# Binder swaps against a DUF1569 domain-containing protein

The target is a DUF1569 domain-containing protein from Flavobacteriaceae.

Target sequence: MSAQMMIEHLEYTYKIASGEIQDFEISTAEDILEKVHATLYNYKKMPKEYDFPLMKKAGEGELKHDNLEMAKVKMLEARQTYLEFFKDNPDAKTKNVVFGELNGFEWYLLERKHLNHHFEQFGLI

Starting minibinder: MSKFVKEIIRLINQEDYDEAEEKTIAKIEEMEKAGDDKARIEYLKGILFFLQLLMKTYKIFVLGENN

In silico complex, binder last:
């Protein structure tokens, strides 16, 4: 995964976290959703099939921005919106396609899992 | 490098972000002084960038700067 692809994935994730993008259904079966949701609270690696289901459904593994610097700007804007959303709405929850309804702390737990996964990709180089 | 990145991940999972940041900065400086491969240095700078973003999120949602 290129650096720009990872940045644009984060941008998209922050737009979901802030509630900007919520026009999808939770894909995890209702009878296992609680168990899947609980995995946010452990340190196990996130399965690869969880990384890209929303991006693939949107038809985008394609880059949206002209270059890495523009992608960084847009990602940081989306991140700021996400942080402000939960600052202003501390009891809110927004949907994630795999893990269900997440509050701000749970979005942080997911961010940590995502970044650790990508750090392993960097370490292979 | 693989061992180094695994150590940074271990520190992140322990929420020892200060040590993770310090070690990453020091590693970048060491590699720059040694004239190491530029692509590897840039990737480690990418790790530092995301680590610093995660530190800020941690301060908000875990340390309760808004609670």

All structures and binding effects here are model predictions, and experiments might show otherwise.

## Lysine 56 to arginine

Binder Lys56, in helix 3, only grazes target Arg79. The predicted verdict on arginine is neutral. It grazes the same residue, and the starting design remains the current lead.

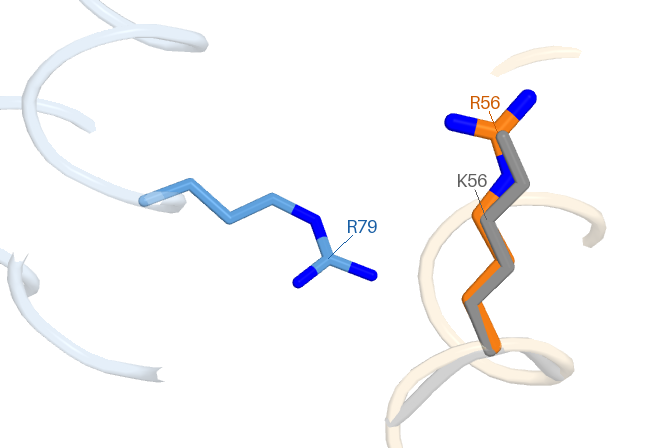
Lysine 56 to arginine beside target Arg79, with the old side chain gray, the new one orange and the target residue blue. Each close-up shows one of several predicted models, with close polar atoms joined by dashes; some don't hold up in repeat predictions, and the text doesn't count them.

## Glutamate 15 to leucine, arginine 40 to proline

The binder's loop residue Glu15 forms a salt bridge with target Arg112, while Arg40 in helix 3 has no stable contact. The model's call is reduced binding, so the pair is dropped. Leu15 merely brushes target Tyr108 and Arg112. Pro40 makes no lasting contact and may strain its helix, but neither swap is isolated.

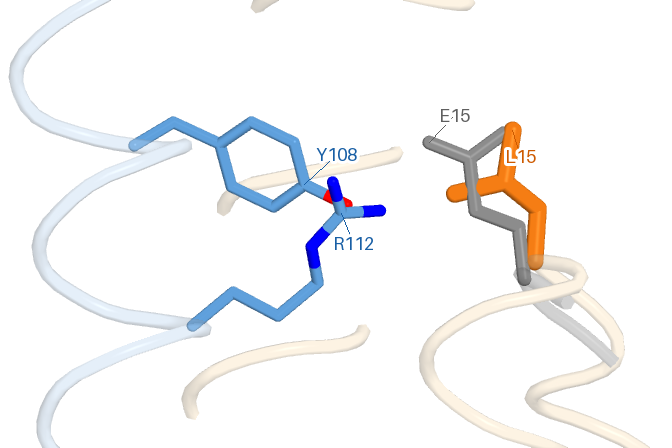
Glutamate 15 to leucine, with target Tyr108 and Arg112.

## Glutamate 15 to aspartate, leucine 54 to aspartate

Binder Glu15 pairs with target Arg112, and Leu54 in helix 3 rests against target Tyr108, Glu111, Arg112 and Leu115. Introducing both aspartates lowers predicted affinity. Asp15 keeps the salt bridge, but Asp54 sits near target Glu111, so repulsion and lost hydrophobic packing are plausible causes.

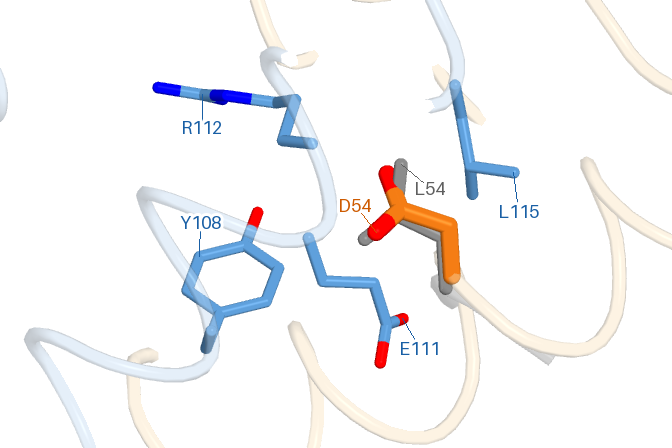
Leucine 54 to aspartate, with target Tyr108, Glu111, Arg112 and Leu115.

## Arginine 40 to phenylalanine, leucine 53 to valine

Binder Arg40 has no regular partner. Leu53, in helix 3, lies against target Met75, Leu76 and Arg79. Set against the current lead, the mutant shows similar computed binding and is not kept. Phe40 finds no partner, and Val53 retains only the packing and backbone hydrogen bond with Arg79, which may suffice.

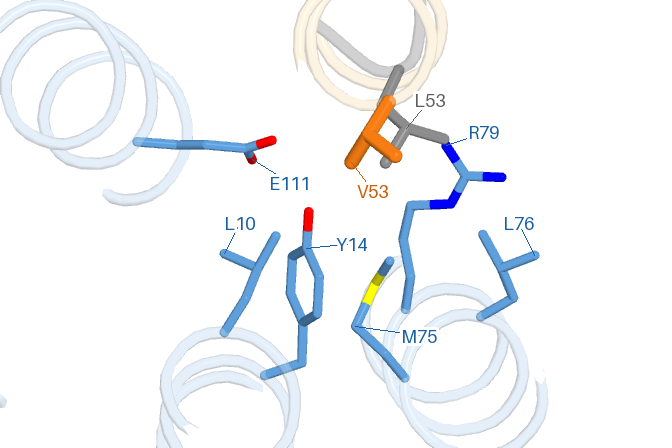
Leucine 53 to valine, with target Met75, Leu76 and Arg79.

## Isoleucine 9 to threonine, phenylalanine 50 to methionine, phenylalanine 61 to glutamine

Binder Ile9, in helix 1, touches target Asn116, Phe119 and Glu120. In helix 3, Phe50 meets target Met6, Ile7, Leu10, Leu115 and Phe119, and Phe61 meets target Tyr82, Leu83, Phe86 and Gly104. The modelled interaction suffers badly. The binder cannot be placed reliably, perhaps because several hydrophobic anchors weaken at once.

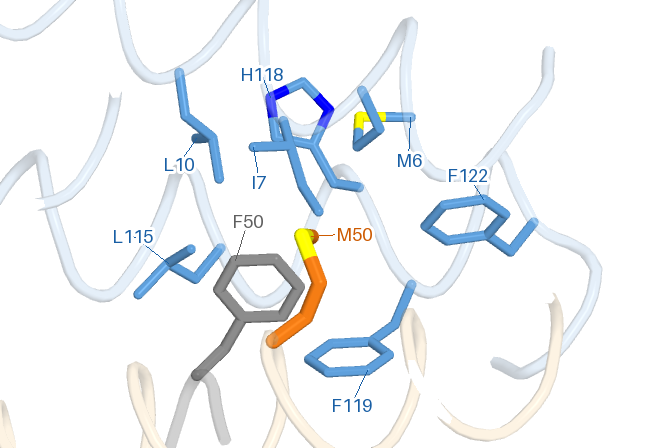
Phenylalanine 50 to methionine, with target Met6, Ile7, Leu10, Leu115 and Phe119.

## Methionine 1 to aspartate

The binder's Met1 just reaches target Gly123. The computed verdict is neutral, and the current lead stands. Asp1 has no stable contact, suggesting that this chain end contributes little.

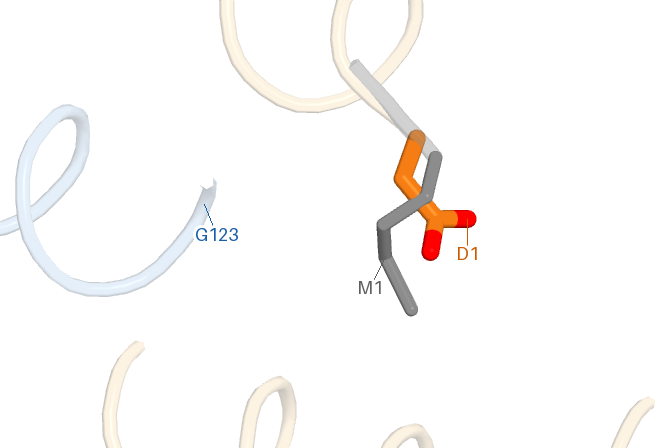
Methionine 1 to aspartate, with target Gly123.

## Threonine 57 to glutamine

Binder Thr57, in helix 3, hydrogen-bonds to target Arg79 and leans on Tyr108. Glutamine is predicted to enhance binding, and this mutant becomes the current lead. Gln57 hydrogen-bonds to target Tyr14, Arg79, Tyr82 and Glu111, so it probably satisfies this polar patch better than threonine does.

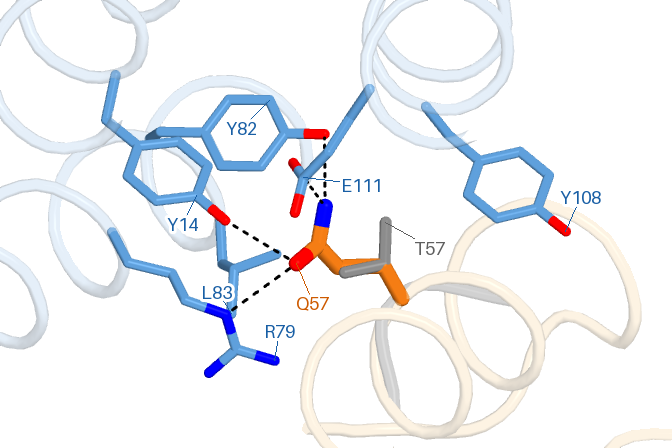
Threonine 57 to glutamine, with target Tyr14, Arg79, Tyr82 and Glu111.

## Isoleucine 12 to phenylalanine, tyrosine 43 to phenylalanine, leucine 53 to methionine

Binder Ile12, in helix 1, touches target Arg112 and Phe119. Binder Tyr43, in helix 3, hydrogen-bonds to the target backbone at Phe119 and Gly123, while Leu53 meets target Met75 and Arg79. Introducing these swaps sharply lowers expected affinity. Phe12 adds target Asn116 and Met53 adds target Tyr14, but Phe43 loses the hydrogen bonds. That loss, or crowding elsewhere, may contribute.

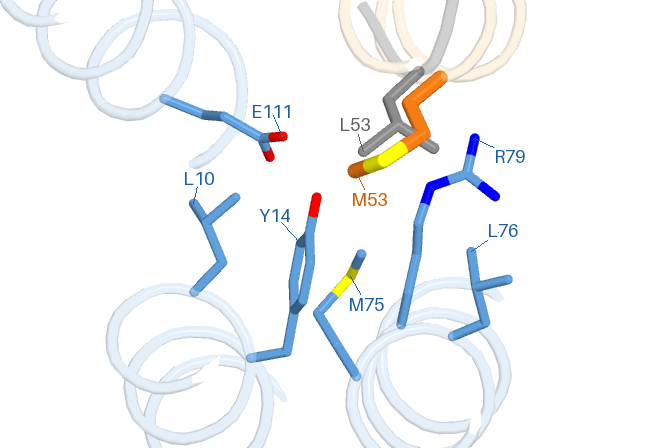
Leucine 53 to methionine, with target Tyr14, Met75 and Arg79.

## Lysine 38 to proline

Binder Lys38 makes no lasting target contact. The mutant's predicted binding is indistinguishable from that of the current lead, which stays. Pro38 is also off the interface, and it probably fits because a helix's first turn often accepts proline.

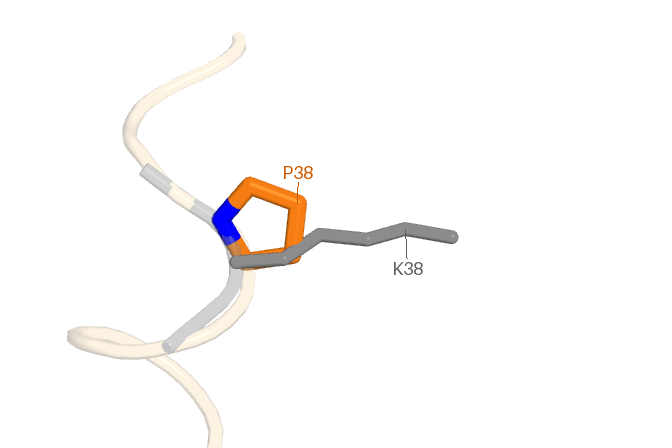
Lysine 38 to proline, with no target residue near enough to draw.

## Isoleucine 47 to arginine, tyrosine 58 to histidine

In binder helix 3, Ile47 rests on target Phe119 and Tyr58 on target Tyr108. The computed interaction suffers greatly. Arg47 hydrogen-bonds to the Phe119 backbone and reaches target Phe122, while His58 scarcely meets Tyr108. A charge in a hydrophobic patch and weaker aromatic packing could each be costly.

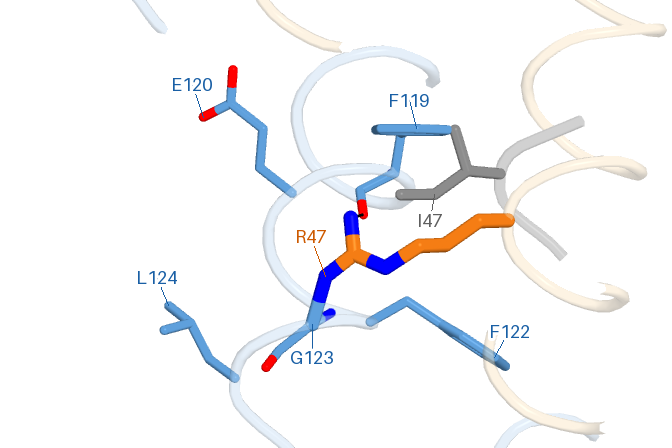
Isoleucine 47 to arginine, with target Phe119 and Phe122.

## Isoleucine 9 to leucine, leucine 53 to proline, glutamine 57 to aspartate

Binder Ile9 touches target Asn116, Phe119 and Glu120, Leu53 meets target Met75 and Arg79, and Gln57 bonds into the polar patch. The predicted verdict is a large loss. Leu9 gives up Glu120 and Pro53 gives up Met75. Asp57 forms a salt bridge with Arg79 but lies near target Glu111. Repulsion and a mid-helix proline are both suspects.

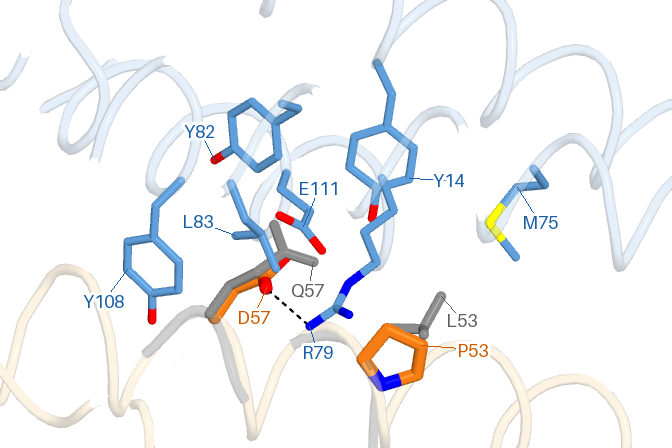
Glutamine 57 to aspartate and leucine 53 to proline, with target Met75, Arg79 and Glu111.

## Isoleucine 12 to leucine, glutamate 15 to arginine, tyrosine 43 to tryptophan

Binder Ile12 touches target Arg112 and Phe119, Glu15 pairs with that arginine, and binder Tyr43 bonds to the target backbone. The model calls for enhanced binding, and all three swaps enter the current lead. Leu12 meets target Leu115 and Phe119, and Trp43 spreads over target Met1, Gln121, Phe122 and Ile125. This packing may outweigh both the lost bonds and the like charge that Arg15 brings near Arg112.

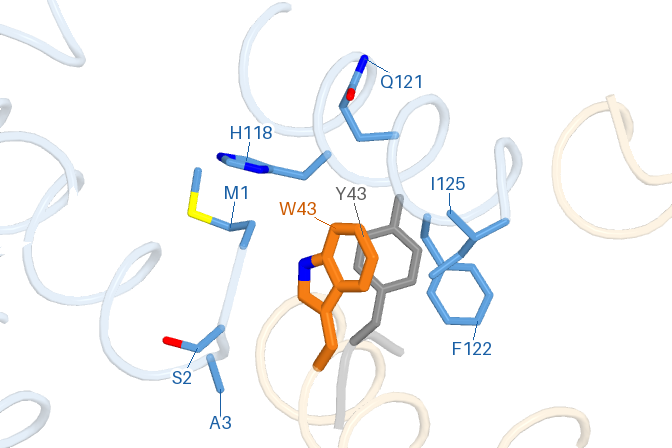
Tyrosine 43 to tryptophan, with target Met1, Gln121, Phe122 and Ile125, and the old binder laid onto the new pose.

## Leucine 44 to isoleucine

Binder Leu44, in helix 3, now sits against target Phe119 and Phe122. Compared with the current lead, the mutant has far inferior predicted binding. Ile44 holds neither contact, suggesting that a side chain branching next to the backbone fits poorly here.

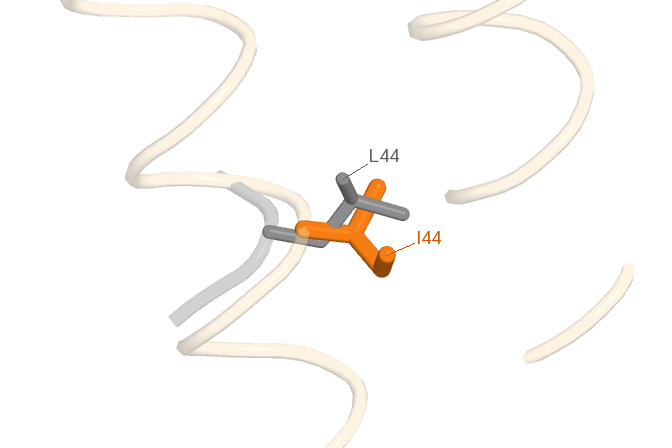
Leucine 44 to isoleucine, with the old binder laid onto the new pose and no target residue near enough to draw.

## Glycine 46 to alanine, glutamine 57 to serine

Binder Gly46, in helix 3, skims target Ala3 and Met6, while Gln57 now hydrogen-bonds to target Tyr14 and Arg79. The modelled interaction benefits, and both swaps join the current lead. Ala46 nestles against target Ala3, Met6 and Ile7, and Ser57 bonds to target Arg79 and Glu111. The added methyl may fill a gap and steady the helix, though either swap could supply the gain.

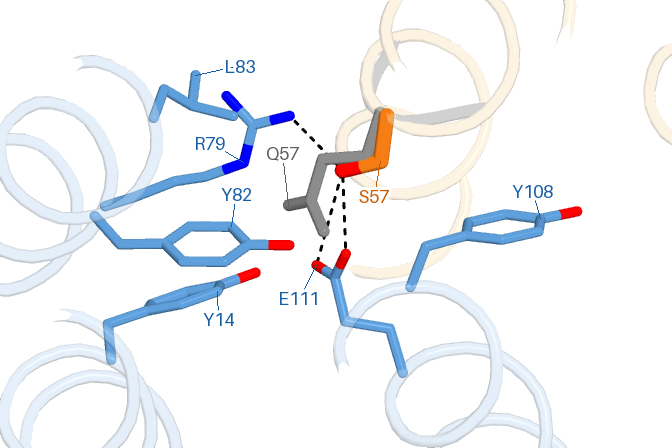
Glutamine 57 to serine, with target Tyr14, Arg79 and Glu111.

## Tryptophan 43 to tyrosine, isoleucine 47 to alanine, phenylalanine 49 to leucine

Binder Trp43 covers target Met1, Gln121, Phe122 and Ile125. Along the same helix, Ile47 meets target Met6, His118, Phe119 and Phe122, and Phe49 meets target Lys72, Met75 and Leu76. Introducing the swaps leaves predicted affinity about level, so none is kept. Ala47 retains only Phe119, and Leu49 loses Leu76. Binder Tyr43 adds packing and hydrogen-bonds to His118, possibly compensating.

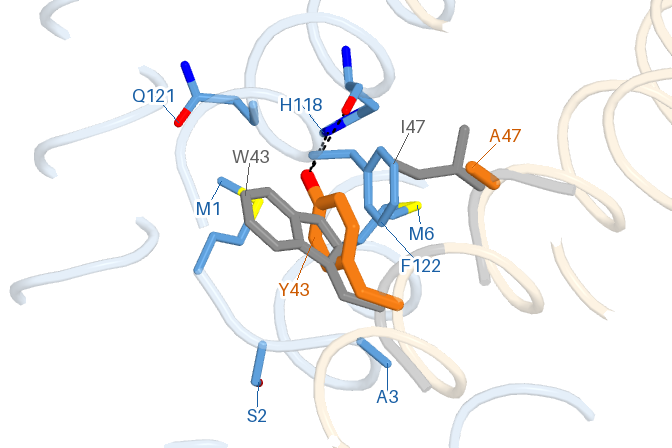
Tryptophan 43 to tyrosine and isoleucine 47 to alanine, with target Met6, His118 and Phe122.

## Phenylalanine 49 to leucine, phenylalanine 50 to tryptophan

Binder Phe49 touches target Lys72, Met75 and Leu76, and Phe50 sits among target Leu10, Glu111, His114, Leu115 and His118. The computed verdict is a large loss. Leu49 again loses Leu76, while Trp50 adds target Met6 and a hydrogen bond to Glu111, so the contacts do not explain the drop. Since Leu49 appeared in a neutral mutant, tryptophan's bulk is the likelier cause.

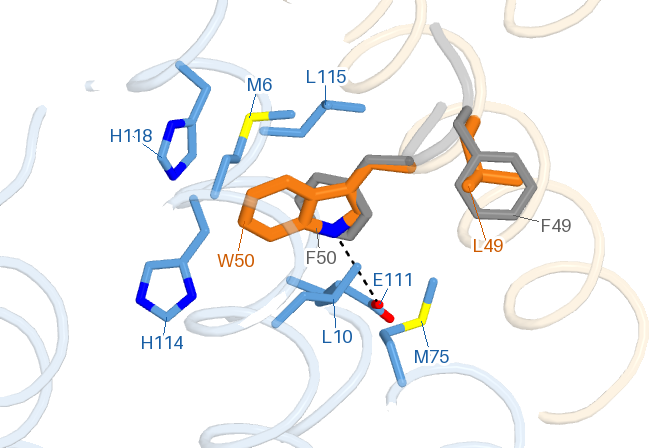
Phenylalanine 50 to tryptophan and phenylalanine 49 to leucine, with target Leu10, Met75, Glu111 and His114.

## Arginine 15 to glutamate

Binder Arg15 lies near the like charge of target Arg112. Glutamate is predicted to do little to binding, so the current lead keeps arginine. The salt bridge returns, but apparently counts for little, perhaps because water screens this loop.

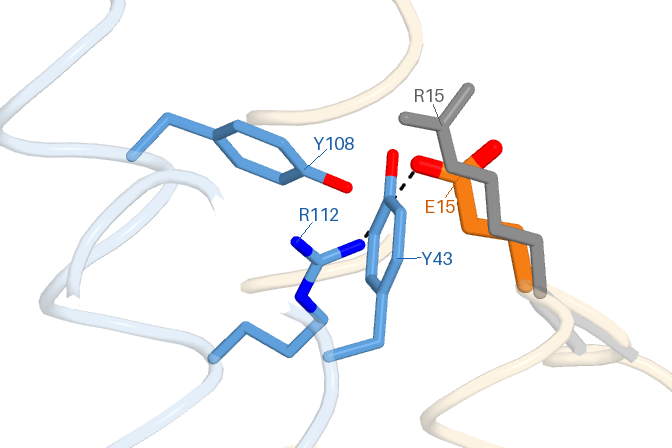
Arginine 15 to glutamate, with target Tyr43, Tyr108 and Arg112.

## Leucine 12 to phenylalanine, tyrosine 17 to phenylalanine, leucine 53 to glutamate

Binder Leu12 touches target Leu115 and Phe119, Tyr17 in helix 2 hydrogen-bonds to target Tyr108, and Leu53 meets target Met75, Leu76 and Arg79. Introducing these swaps greatly lowers modelled affinity. Phe12 keeps the same partners, Phe17 loses the hydrogen bond, and Glu53 trades Met75 for a salt bridge with Arg79. Crowding, the missing hydroxyl or a partly buried charge could be responsible.

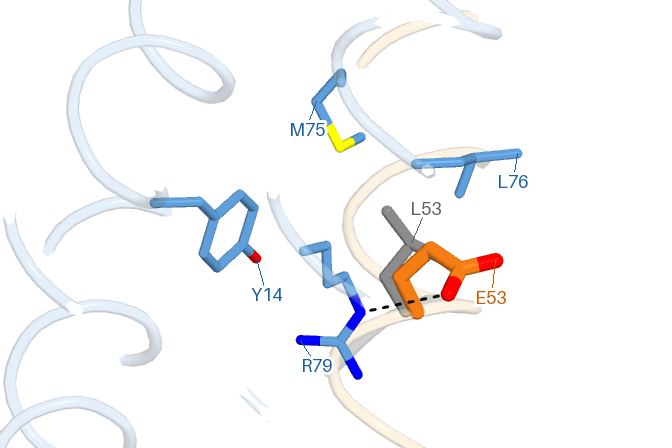
Leucine 53 to glutamate, with target Met75, Leu76 and Arg79.

## The final design and what the target wants

The best design is predicted to bind far better than the start, with a confidently modelled interface. It carries isoleucine 12 to leucine, glutamate 15 to arginine, tyrosine 43 to tryptophan, glycine 46 to alanine and threonine 57 to serine.

Final sequence: MSKFVKEIIRLLNQRDYDEAEEKTIAKIEEMEKAGDDKARIEWLKAILFFLQLLMKSYKIFVLGENN

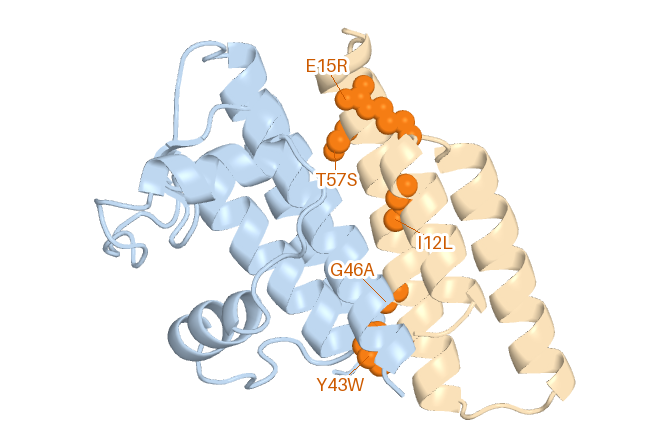
The final complex, with the target pale blue, the binder pale orange and the side chains that differ from the start as orange spheres.

The predictions favor a mostly hydrophobic face on binder helix 3, supported by helix 1. Binder Leu12, Trp43, Leu44 and Ile47 cover the region around target Phe119 and Phe122, with the clearest evidence for leucine at 44. Tyrosine also appears workable at 43. A small Ala46 fits against target Ala3, Met6 and Ile7, and binder Phe50, Leu53, Leu54, Tyr58 and Phe61 extend the face. At binder position 57, the predictions favor an uncharged hydrogen-bonding side chain, such as serine or glutamine, between target Arg79 and Glu111.

Binder positions 1, 15, 38 and 56 tolerate the single swaps tried, whereas isoleucine at 44 is strongly disfavored. Combined mutants also argue, less directly, against acids at 53, 54 or 57, arginine at 47, proline at 40 or 53, phenylalanine at 12 and tryptophan at 50.